Problems in binder design: a helical minibinder against an archaeal RNase H type-1 domain

The target is an RNase H type-1 domain-containing protein from Archaea; enzymes of this family cut the RNA strand of RNA-DNA hybrids. The binder is an 86-residue minibinder built from three helices. All structures and binding effects here are inferred by computation, not observed by experiment.

Target sequence: MQVFYIDGQSQGNEQNSLPRKAKIAIAYAESYPVDPGKFRIYWQPIGDRTNNEAEYYALLKALELIAEKVEGKVPGSIGGALVRSDSKLVVNQVNGEWRVEDERLLELSSQARAVIEKLGSIRLEWVPREENYAGLWLEGKLRPFSVERLREQPAKPSGLS

Starting binder sequence: MSEEERFEFLLEDLIERLPIIIENQVEEFLVELYEKGRTMDPREIFREFIEDLAWFLGSAIQDFLRRVARGGGAPTEEEEEERRRQ

Folding the sequences together gives this model.
């Protein structure tokens, strides 16, 4: 079972109305239980996003990485994937426990659900911050096995597009 | 633990994180130069490295400042949700 920890963080000067600067990270492990020294980190700047949007973009990127790993493989060969987040909002909205009122978050959650349904065998669950290795890496609390900056930026949501 | 002792502990924790952050970003920069330095402008790769390094240092400093202000406790669920809305 492959494990993906996800986190998104945003920085900005709210008083000056400057564009926010958000980044996402995915901490990938090939098996569970995880060894912190064996995580592979994928991270990406994602521009002017809120913290909640960044959490969703981290989920979508992890799902994209999972989709790439199953492409062209025998069905069931990866044994499923576990995605872990410390965002109760993202976990509960995607799992259908909480309604989604924000238009941008509704679009992101709908995209995530569609991909999860298409891939199958994916679990999304909450973990406390202290156990979220993607967030720990963003804060300088983790020495991983490898780090890769992803070059493509996600398109900024524009409602129905 | 006194407020001063706690502050010193948190500051030492932050200082211990700085080499990790710097090493990660320098390694990323060196990989980018090796892989793309012949086809991309190295000055652009360097500027991206500086911006990313500053962002990650800022993340660690903001975490430190939040811990100092909160007395070291984990944020409440309400505090975390408010941060995420920003």
């Amino acid at each position: 079972m492959q494990v993906f920890y996800i986190d998104g963080q945003s920085q900005g000067n709210e008083q000056n109305s400057l564009p926010r600067k958000a980044k996402i990270a995915i901490a990938y492990a090939e098996s569970y239980p995880v060894d912190p020294g064996k995580f592979r980190i994928y991270w990406q700047p994602i521009g002017d996003r809120t913290n909640n949007e960044a959490e969703y973009y981290a989920l979508l990127k992890a799902l994209e990485l999972i989709a790439e790993k199953v492409e062209g493989k025998v069905p069931g060969s990866i044994g499923g994937a576990l995605v872990r987040s410390d965002s109760k909002l993202v976990v509960n909205q995607v799992n259908g426990e909480w309604r989604v009122e924000d238009e941008r978050l509704l679009e992101l959650s709908s995209q995530a659900r569609a991909v999860i349904e298409k891939l199958g065998s994916i679990r999304l669950e909450w973990v406390p911050r202290e156990e979220n290795y993607a967030g720990l890496w963003l804060e300088g609390k983790l020495r991983p096995f490898s780090v890769e900056r992803l070059r493509e930026q996600p398109a900024k949501p524009s409602g129905l597009s | 633990m006194s407020e001063e002792e706690r502050f010193e502990f948190l500051l030492e924790d932050l200082i211990e994180r700085l080499p990790i952050i710097i090493e990660n970003q320098v390694e990323e920069f060196l990989v980018e130069l090796y892989e793309k330095g012949r086809t991309m402008d190295p000055r652009e790769i360097f500027r991206e490295f500086i911006e990313d390094l500053a962002w990650f240092l800022g993340s660690a400093i903001q975490d430190f400042l939040r811990r100092v202000a909160r007395g070291g406790g984990a944020p409440t669920e309400e505090e975390e949700e408010e941060r995420r809305r920003q």

The site on the target combines a greasy patch, Trp43, Trp137 and Leu138, with many basic residues: Lys23, Lys141, Arg143, Arg149 and Arg151. The binder meets it mainly with helices 1 and 2. In helix 2, Phe56 and Trp55 lie against the target's surface, while Asp52, Glu48 and Asp63 pair with its basic residues. In helix 1, Arg17 reaches the stretch from Glu139 to Lys141, and Glu23 and Glu32 pair with Arg143 and Arg151.

Each problem changes the parent, meaning the best design so far. A design predicted to bind better becomes the new parent; otherwise the parent stays.

Problem. The binder's Phe56, in helix 2, packs against the target's Lys23, Trp43, Trp137 and Leu138. Does the F56L design bind the target more tightly than the parent does?

Solution. No, it is predicted to bind far less tightly. The model finds no placement it can trust, so there are no new contacts to read. Leucine is smaller and lacks the aromatic ring, which probably leaves the two tryptophans poorly covered.

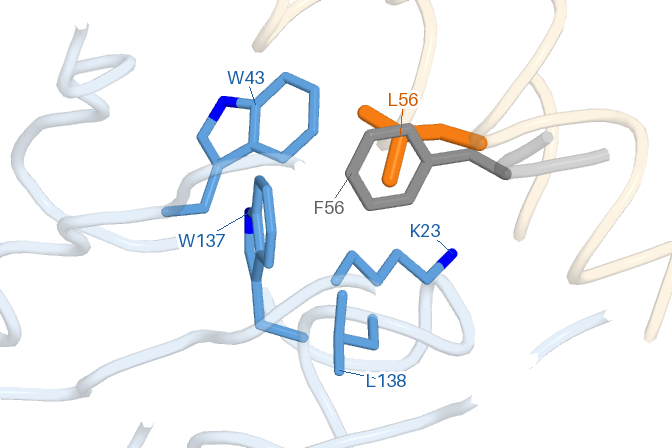
F56L in close-up, with the old side chain in gray, the new one in orange and the target's Lys23, Trp43, Trp137 and Leu138 in blue. Each close-up shows one of several predicted models, with close polar atoms joined by dashes; a bond that most other predictions lack is treated as absent in the text.

Problem. Three changes fall on the interface. Ile21 packs on the target's Gly140, Glu48 forms a salt bridge with Arg149, and Phe56 covers the tryptophan patch. Which better describes the I21T/E48P/F56Y design: a stronger binder than the parent, or a weaker one?

Solution. A much weaker one, by prediction, and again without a reliable pose. Proline tends to disturb a helix, so E48P may contribute, but the three changes cannot be separated.

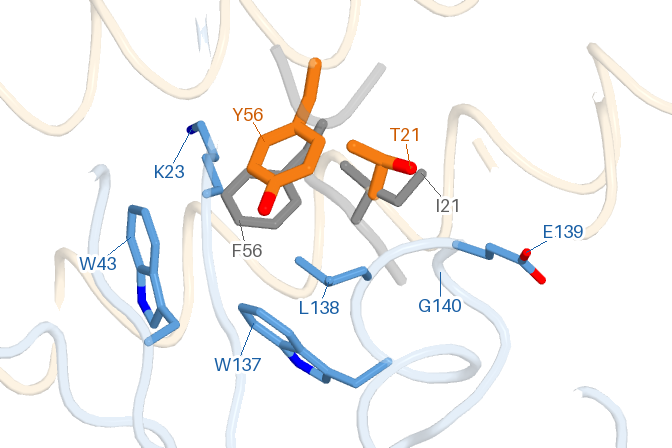
F56Y and I21T beside the target's Lys23, Trp43, Trp137, Leu138, Glu139 and Gly140.

Problem. Asp63, in helix 2, forms a salt bridge with the target's Lys141, though it also sits near the like-charged Glu139. Can you tell whether binding gets worse or better with the D63F design?

Solution. Worse, most likely. Phe63 makes no lasting contact with the target. The likely reason is that phenylalanine has no charge to offer Lys141.

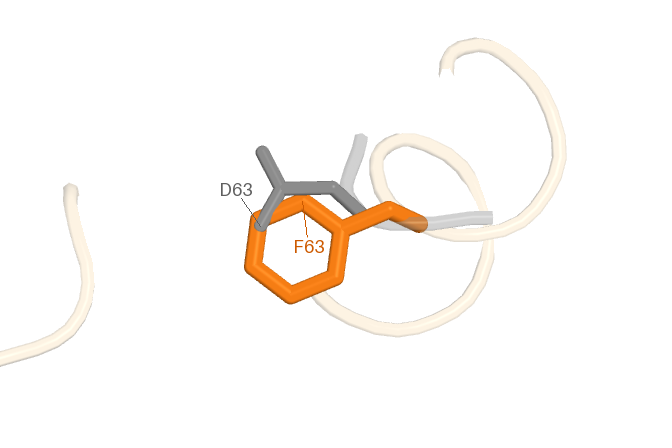
D63F, with the old binder laid onto the new pose; no target residue is close enough to be drawn.

Problem. Lys36 lies near the target's Arg151, a like charge; Phe56 fills the greasy patch; Ala60 only just reaches Glu139. Is the K36R/F56W/A60P design expected to keep, gain or lose binding to the target?

Solution. It is expected to lose a great deal of binding, and the model settles on no dependable pose. Tryptophan keeps an aromatic ring at 56 but is bulkier, and proline enters helix 2 at the same time. Which change does the harm remains open.

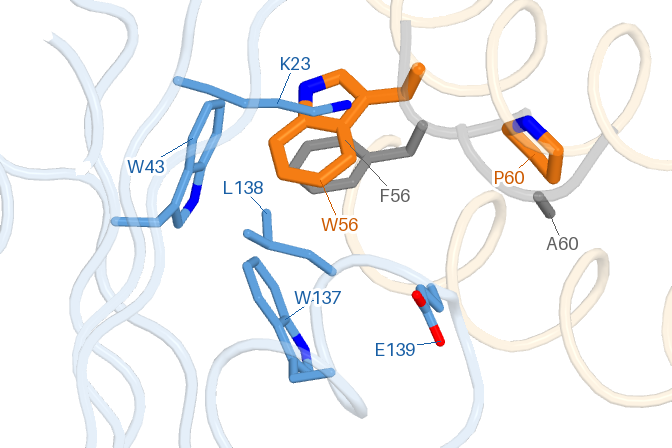
F56W and A60P beside the target's Lys23, Trp43, Trp137, Leu138 and Glu139.

Problem. Ile21 packs on the target's Gly140, Glu32 forms a salt bridge with Arg151, and Phe56 holds the tryptophan patch. Were the binder to carry I21A/E32A/F56I, how would it fare relative to the parent?

Solution. Likely far worse than the parent, with no pose worth reading. All three changes trim a side chain that touches the target, and E32A also removes a charge that suits Arg151. The loss belongs to the set, not to any one member.

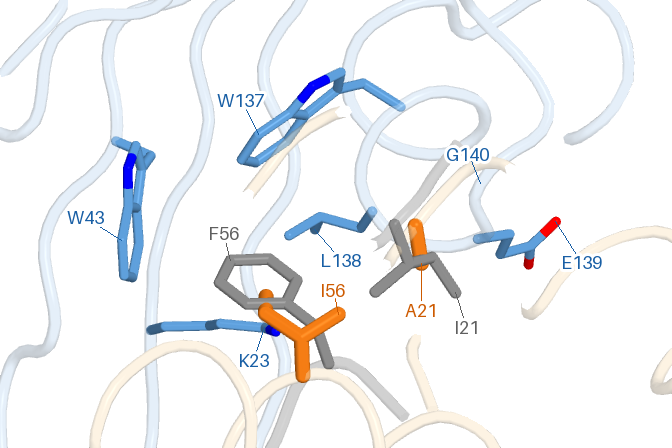
F56I and I21A beside the target's Lys23, Trp43, Trp137, Leu138, Glu139 and Gly140.

Problem. Arg17, in helix 1, makes a hydrogen bond to the backbone of the target's Glu139 and packs on Gly140 and Lys141. Glu77, in helix 3, and Gln86, at the chain's end, have no lasting contact. Is the R17I/E77L/Q86I design worse at binding the target than the parent?

Solution. Yes, it is predicted to be far worse, and its pose is not dependable. Only Arg17 has contacts to lose, and isoleucine cannot make its hydrogen bond. That makes R17I a reasonable suspect, not a proven one.

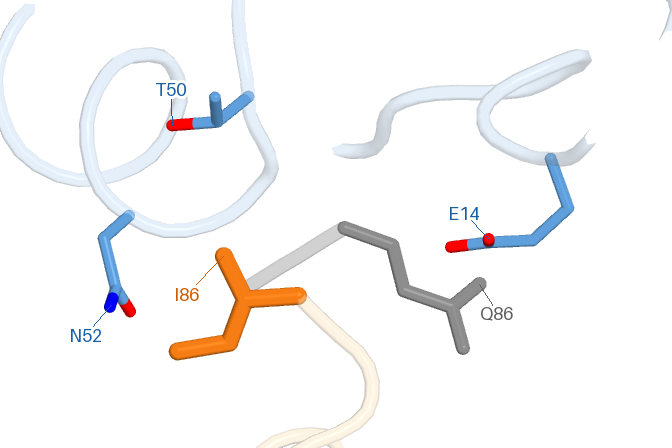
Q86I near the target's Glu14, Thr50 and Asn52.

Problem. Glu48 pairs with the target's Arg149 and Asp63 with Lys141, while Glu81, in helix 3, has no lasting contact. Does the E48Y/D63E/E81L design bind more tightly than the parent?

Solution. No, far less tightly, according to the prediction, and no credible pose emerges. D63E keeps the negative charge, whereas E48Y gives one up opposite Arg149. The joint test cannot say which change matters.

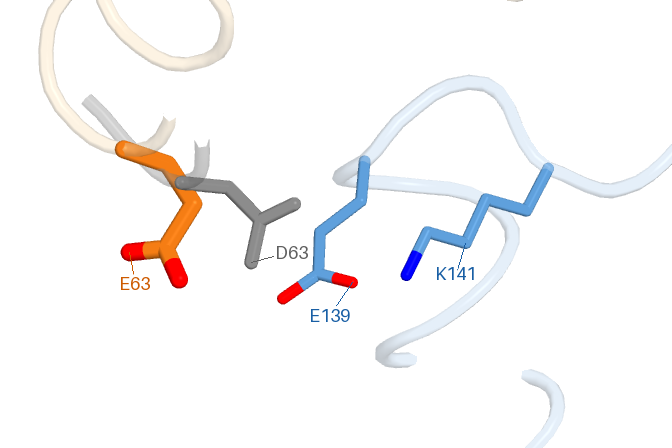
D63E beside the target's Glu139 and Lys141.

Problem. All three changes sit in helix 1. Asp13 has no lasting contact, Glu32 forms a salt bridge with the target's Arg151, and Lys36 lies near that same arginine. Is the D13E/E32D/K36N design a stronger binder than the parent, or a weaker one?

Solution. A stronger one, by prediction, so it becomes the new parent. Glu13 now pairs with Lys141, Asp32 keeps the bridge to Arg151, and Asn36 lies close to Arg151 without its predecessor's positive charge. The pose shifts too, and Asn24 gains a hydrogen bond to the backbone of Leu142. Better charge matching is a plausible reason, shared among the three changes.

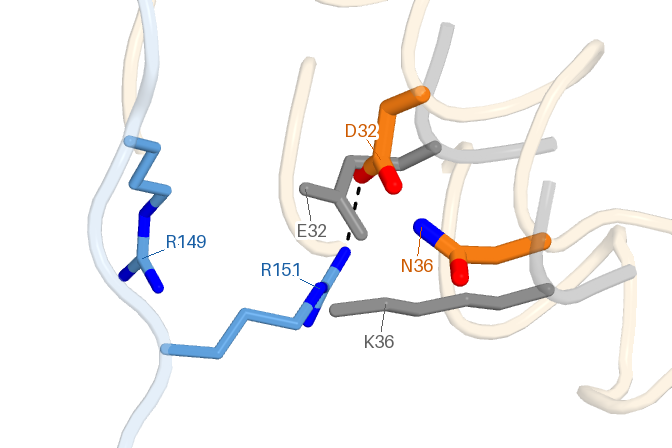
E32D and K36N beside the target's Arg149 and Arg151.

Problem. In the new parent, Phe56 still packs on the target's Lys23, Trp43, Trp137 and Leu138. With F56L made here, does binding to the target get worse or better?

Solution. Much worse, most likely. This time there is a pose to read: the binder shifts, and Leu56 only skims Gln9, Leu138 and Glu139. The smaller side chain apparently cannot hold the contacts with both tryptophans.

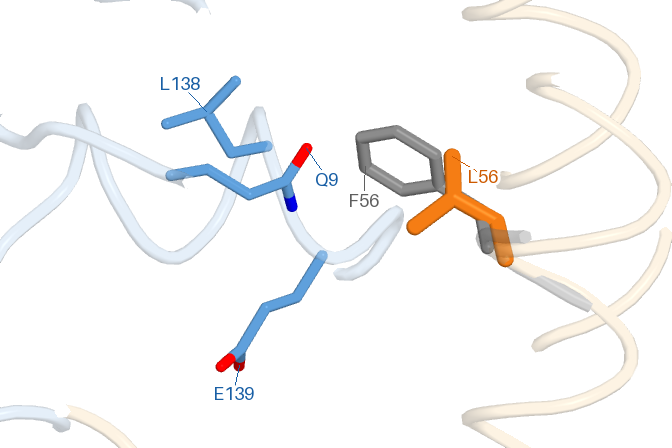
F56L, with the old binder laid onto the new pose, near the target's Gln9, Leu138 and Glu139.

Problem. Tyrosine keeps the ring of Phe56 and adds a hydroxyl group. Is the F56Y design expected to keep, gain or lose binding to the target?

Solution. It is expected to lose much of it, and the model offers no trustworthy pose. As this is a single change, the loss is its own. A polar group facing a greasy patch is the likely problem.

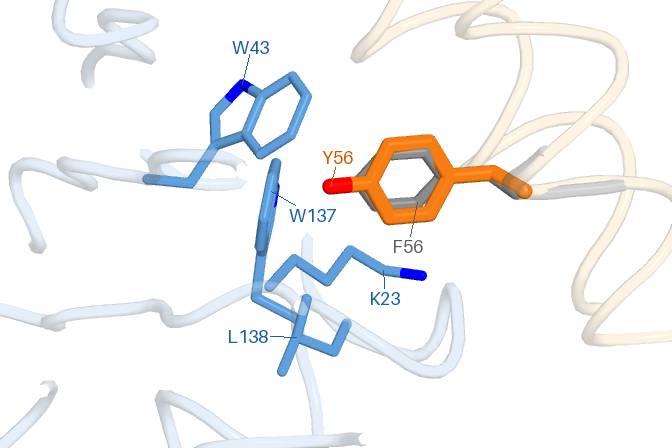
F56Y, laid onto the earlier design's pose, beside the target's Lys23, Trp43, Trp137 and Leu138.

Problem. Arg17 holds the backbone of the target's Glu139. Glu28, in helix 1, hydrogen-bonds to Trp43 and to the backbone of Arg149, and packs on Val147 and Arg149. Arg84, in helix 3, pairs with Glu55 and bonds to the backbone of Asp86. How would the binder fare with R17W/E28A/R84F?

Solution. Likely worse than the parent. Trp17 packs on Gly140, Lys141 and Leu142, but Ala28 keeps only Val147 and Phe84 has no lasting contact. The added packing probably does not repay the lost polar contacts.

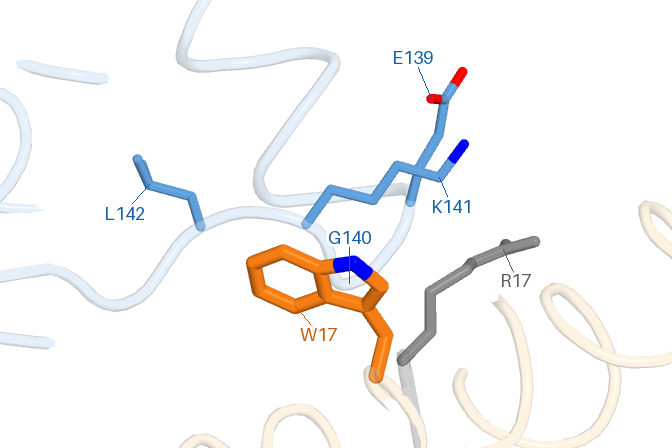
R17W beside the target's Glu139, Gly140, Lys141 and Leu142.

Problem. Asp52, in helix 2, packs on the target's Trp43 and forms a salt bridge with Arg149. Is the D52E design, with the same charge on a longer side chain, worse at binding than the parent?

Solution. Yes, it is predicted to be far worse. Yet Glu52 pairs with both Lys23 and Arg149 and still packs on Trp43. Elsewhere, Asn24 loses its bond to the backbone of Leu142. The contacts at position 52 do not explain the size of the drop.

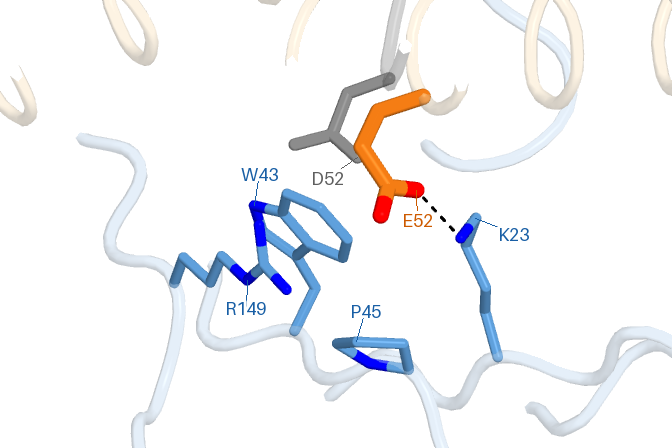
D52E beside the target's Lys23, Trp43, Pro45 and Arg149.

Problem. Ile21 packs on the target's Gly140, Asp52 pairs with Arg149, and Ser59, in helix 2, hydrogen-bonds to Gln11. Does the I21A/D52F/S59K design bind more tightly than the parent?

Solution. No, far less tightly, by prediction, and without a usable pose. D52F removes a negative charge and S59K adds a positive one on a target face already rich in basic residues. That fits the loss, though the changes are not tested apart.

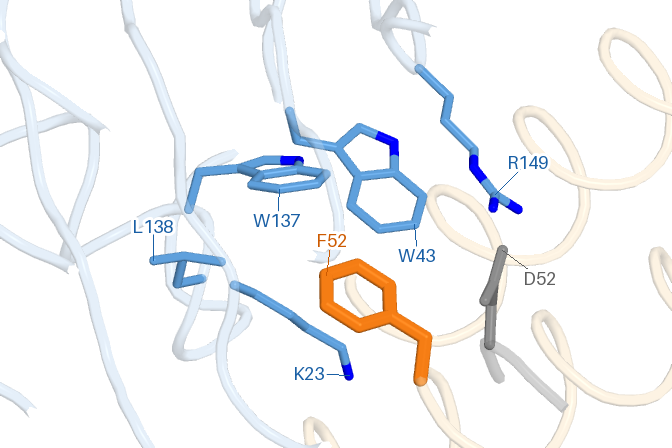
D52F beside the target's Lys23, Trp43, Trp137, Leu138 and Arg149.

Problem. Glu28 hydrogen-bonds to the target's Trp43 and to the backbone of Arg149, and packs on Val147 and Arg149. Is the E28S design a stronger binder than the parent, or a weaker one?

Solution. A far stronger one, by prediction, and it becomes the parent. Ser28 keeps the bond to Trp43 and the packing on Val147 but releases Arg149. Nearby, Asn24 now packs on Trp137, and Glu27 bonds to the backbone of Val147. A short polar side chain seems to fit here, although Glu48 loses its salt bridge with Arg149.

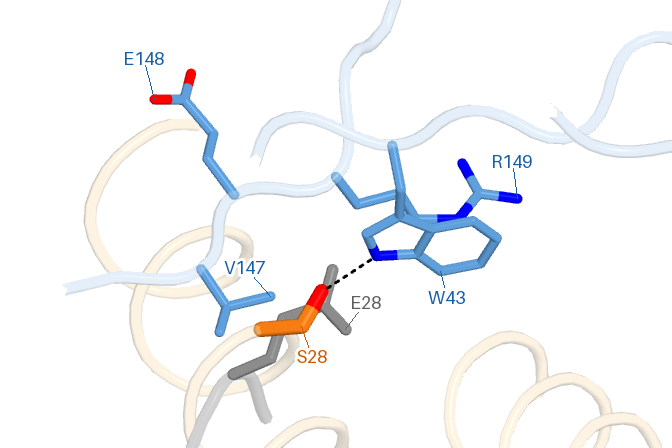
E28S beside the target's Trp43, Val147, Glu148 and Arg149.

Problem. Pro19, in helix 1, and Pro75, in a loop, have no lasting contact; Ser59 only grazes the target's Gln11 and Lys23. With P19E/S59N/P75A, does binding get worse or better?

Solution. Better, most likely, and this design becomes the parent. Asn59 hydrogen-bonds to Gln11 and packs on it, Glu19 comes just within reach of Arg143, and Ala75 still touches nothing. Asparagine's longer polar side chain may help, but the gain belongs to the set.

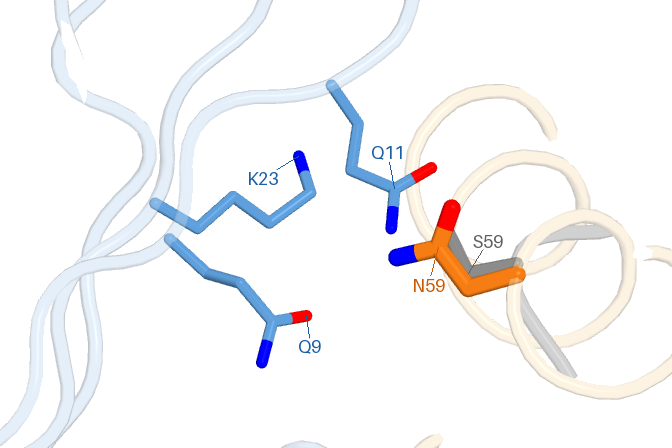
S59N beside the target's Gln9, Gln11 and Lys23.

Problem. Arg17 bonds to the backbone of the target's Glu139, Ile20 packs on Gly140 and Arg143, and Arg85, in helix 3, makes a backbone hydrogen bond to Asn52 while lying near the like-charged Arg129. Is the R17Y/I20Y/R85N design expected to keep, gain or lose binding?

Solution. It is expected to lose much of it, and no pose can be relied on. Two bulky rings enter helix 1 together, which may crowd the loop around Gly140; the test cannot single out either.

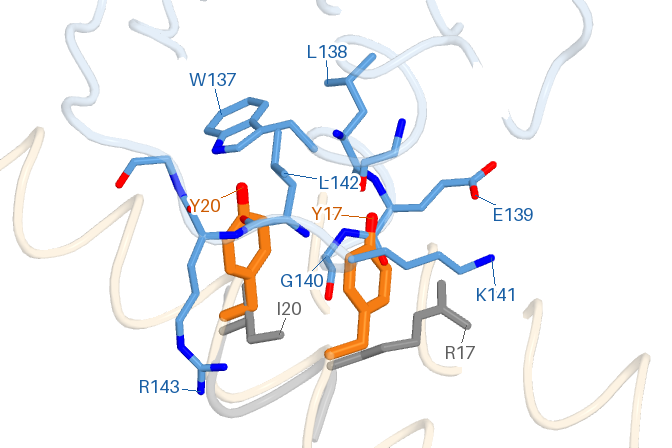
R17Y and I20Y, laid onto the earlier design's pose, beside target residues from Leu136 to Pro144.

Problem. Gln25, in helix 1, packs on the target's Trp43. Asp52 packs there too and forms salt bridges with Lys23 and Arg149. Arg85 has its backbone bond to Asn52. How would the binder fare with Q25T/D52L/R85E?

Solution. Likely worse than the parent. Leu52 still packs on Lys23 and Trp43 but cannot form either salt bridge, and positions 25 and 85 lose their lasting contacts. Glu48 regains its bridge to Arg149, evidently too little to compensate.

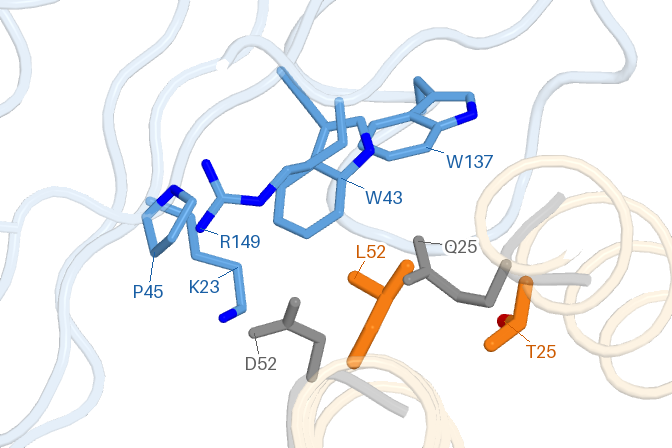
D52L and Q25T beside the target's Lys23, Trp43, Pro45, Trp137 and Arg149.

Problem. Trp55, in helix 2, packs on the target's Gln9, Gln11, Lys21 and Lys23 and hydrogen-bonds to the backbone of Lys21. Asn36 and Ile45 merely graze Arg151. Is the N36W/I45T/W55L design worse at binding than the parent?

Solution. Yes, it is predicted to be far worse. Leu55 touches only Lys21 and Lys23, and Trp36 and Thr45 hold nothing steadily. Leucine has less surface and no hydrogen bond to give, so W55L is a likely contributor, though not an isolated one.

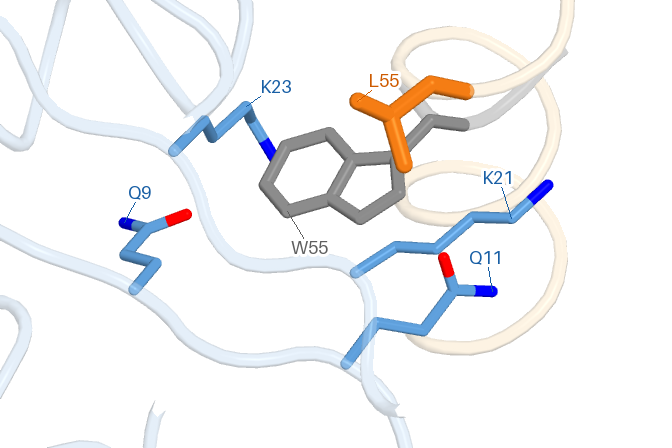
W55L beside the target's Gln9, Gln11, Lys21 and Lys23.

The best design overall is therefore the one that adds P19E/S59N/P75A to E28S and D13E/E32D/K36N. It is predicted to bind far better than the starting design.

Final binder sequence: MSEEERFEFLLEELIERLEIIIENQVESFLVDLYENGRTMDPREIFREFIEDLAWFLGNAIQDFLRRVARGGGAATEEEEEERRRQ

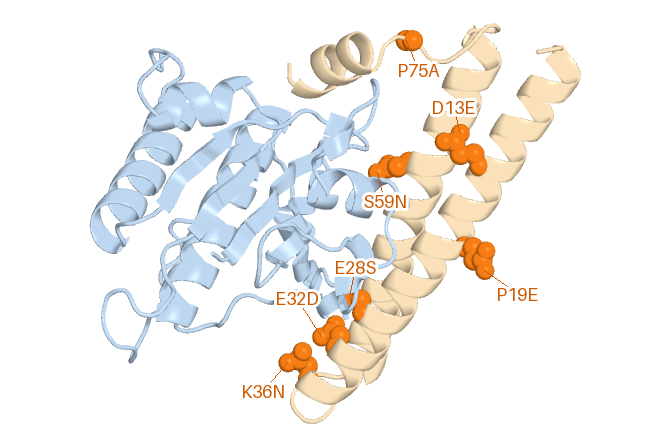
The whole final complex, with the target in pale blue, the binder in pale orange and the side chains that differ from the start as orange spheres.

What does this target want from a binder? The predictions favor phenylalanine at position 56, against Trp43, Trp137 and Leu138. Leucine and tyrosine each fail there alone, and isoleucine and tryptophan fail in company. Beside it, Trp55 appears worth keeping for its broad contact with the strands, though only a joint test speaks to it. Facing Lys23 and Arg149, aspartate is favored at 52; even glutamate falls far behind, for reasons the contacts leave unclear. At 63, aspartate is better than phenylalanine. At 28, a short polar serine does much better than glutamate. Arginine at 17 suits the Glu139 backbone, since every design that replaces it does worse, always alongside other changes. Acidic residues at 13 and 32, and asparagine at 36 and 59, belong to sets that help. What the predictions advise against is shrinking or adding polarity at 56, and, more tentatively, giving up negative charge opposite the basic residues or placing proline within helix 2.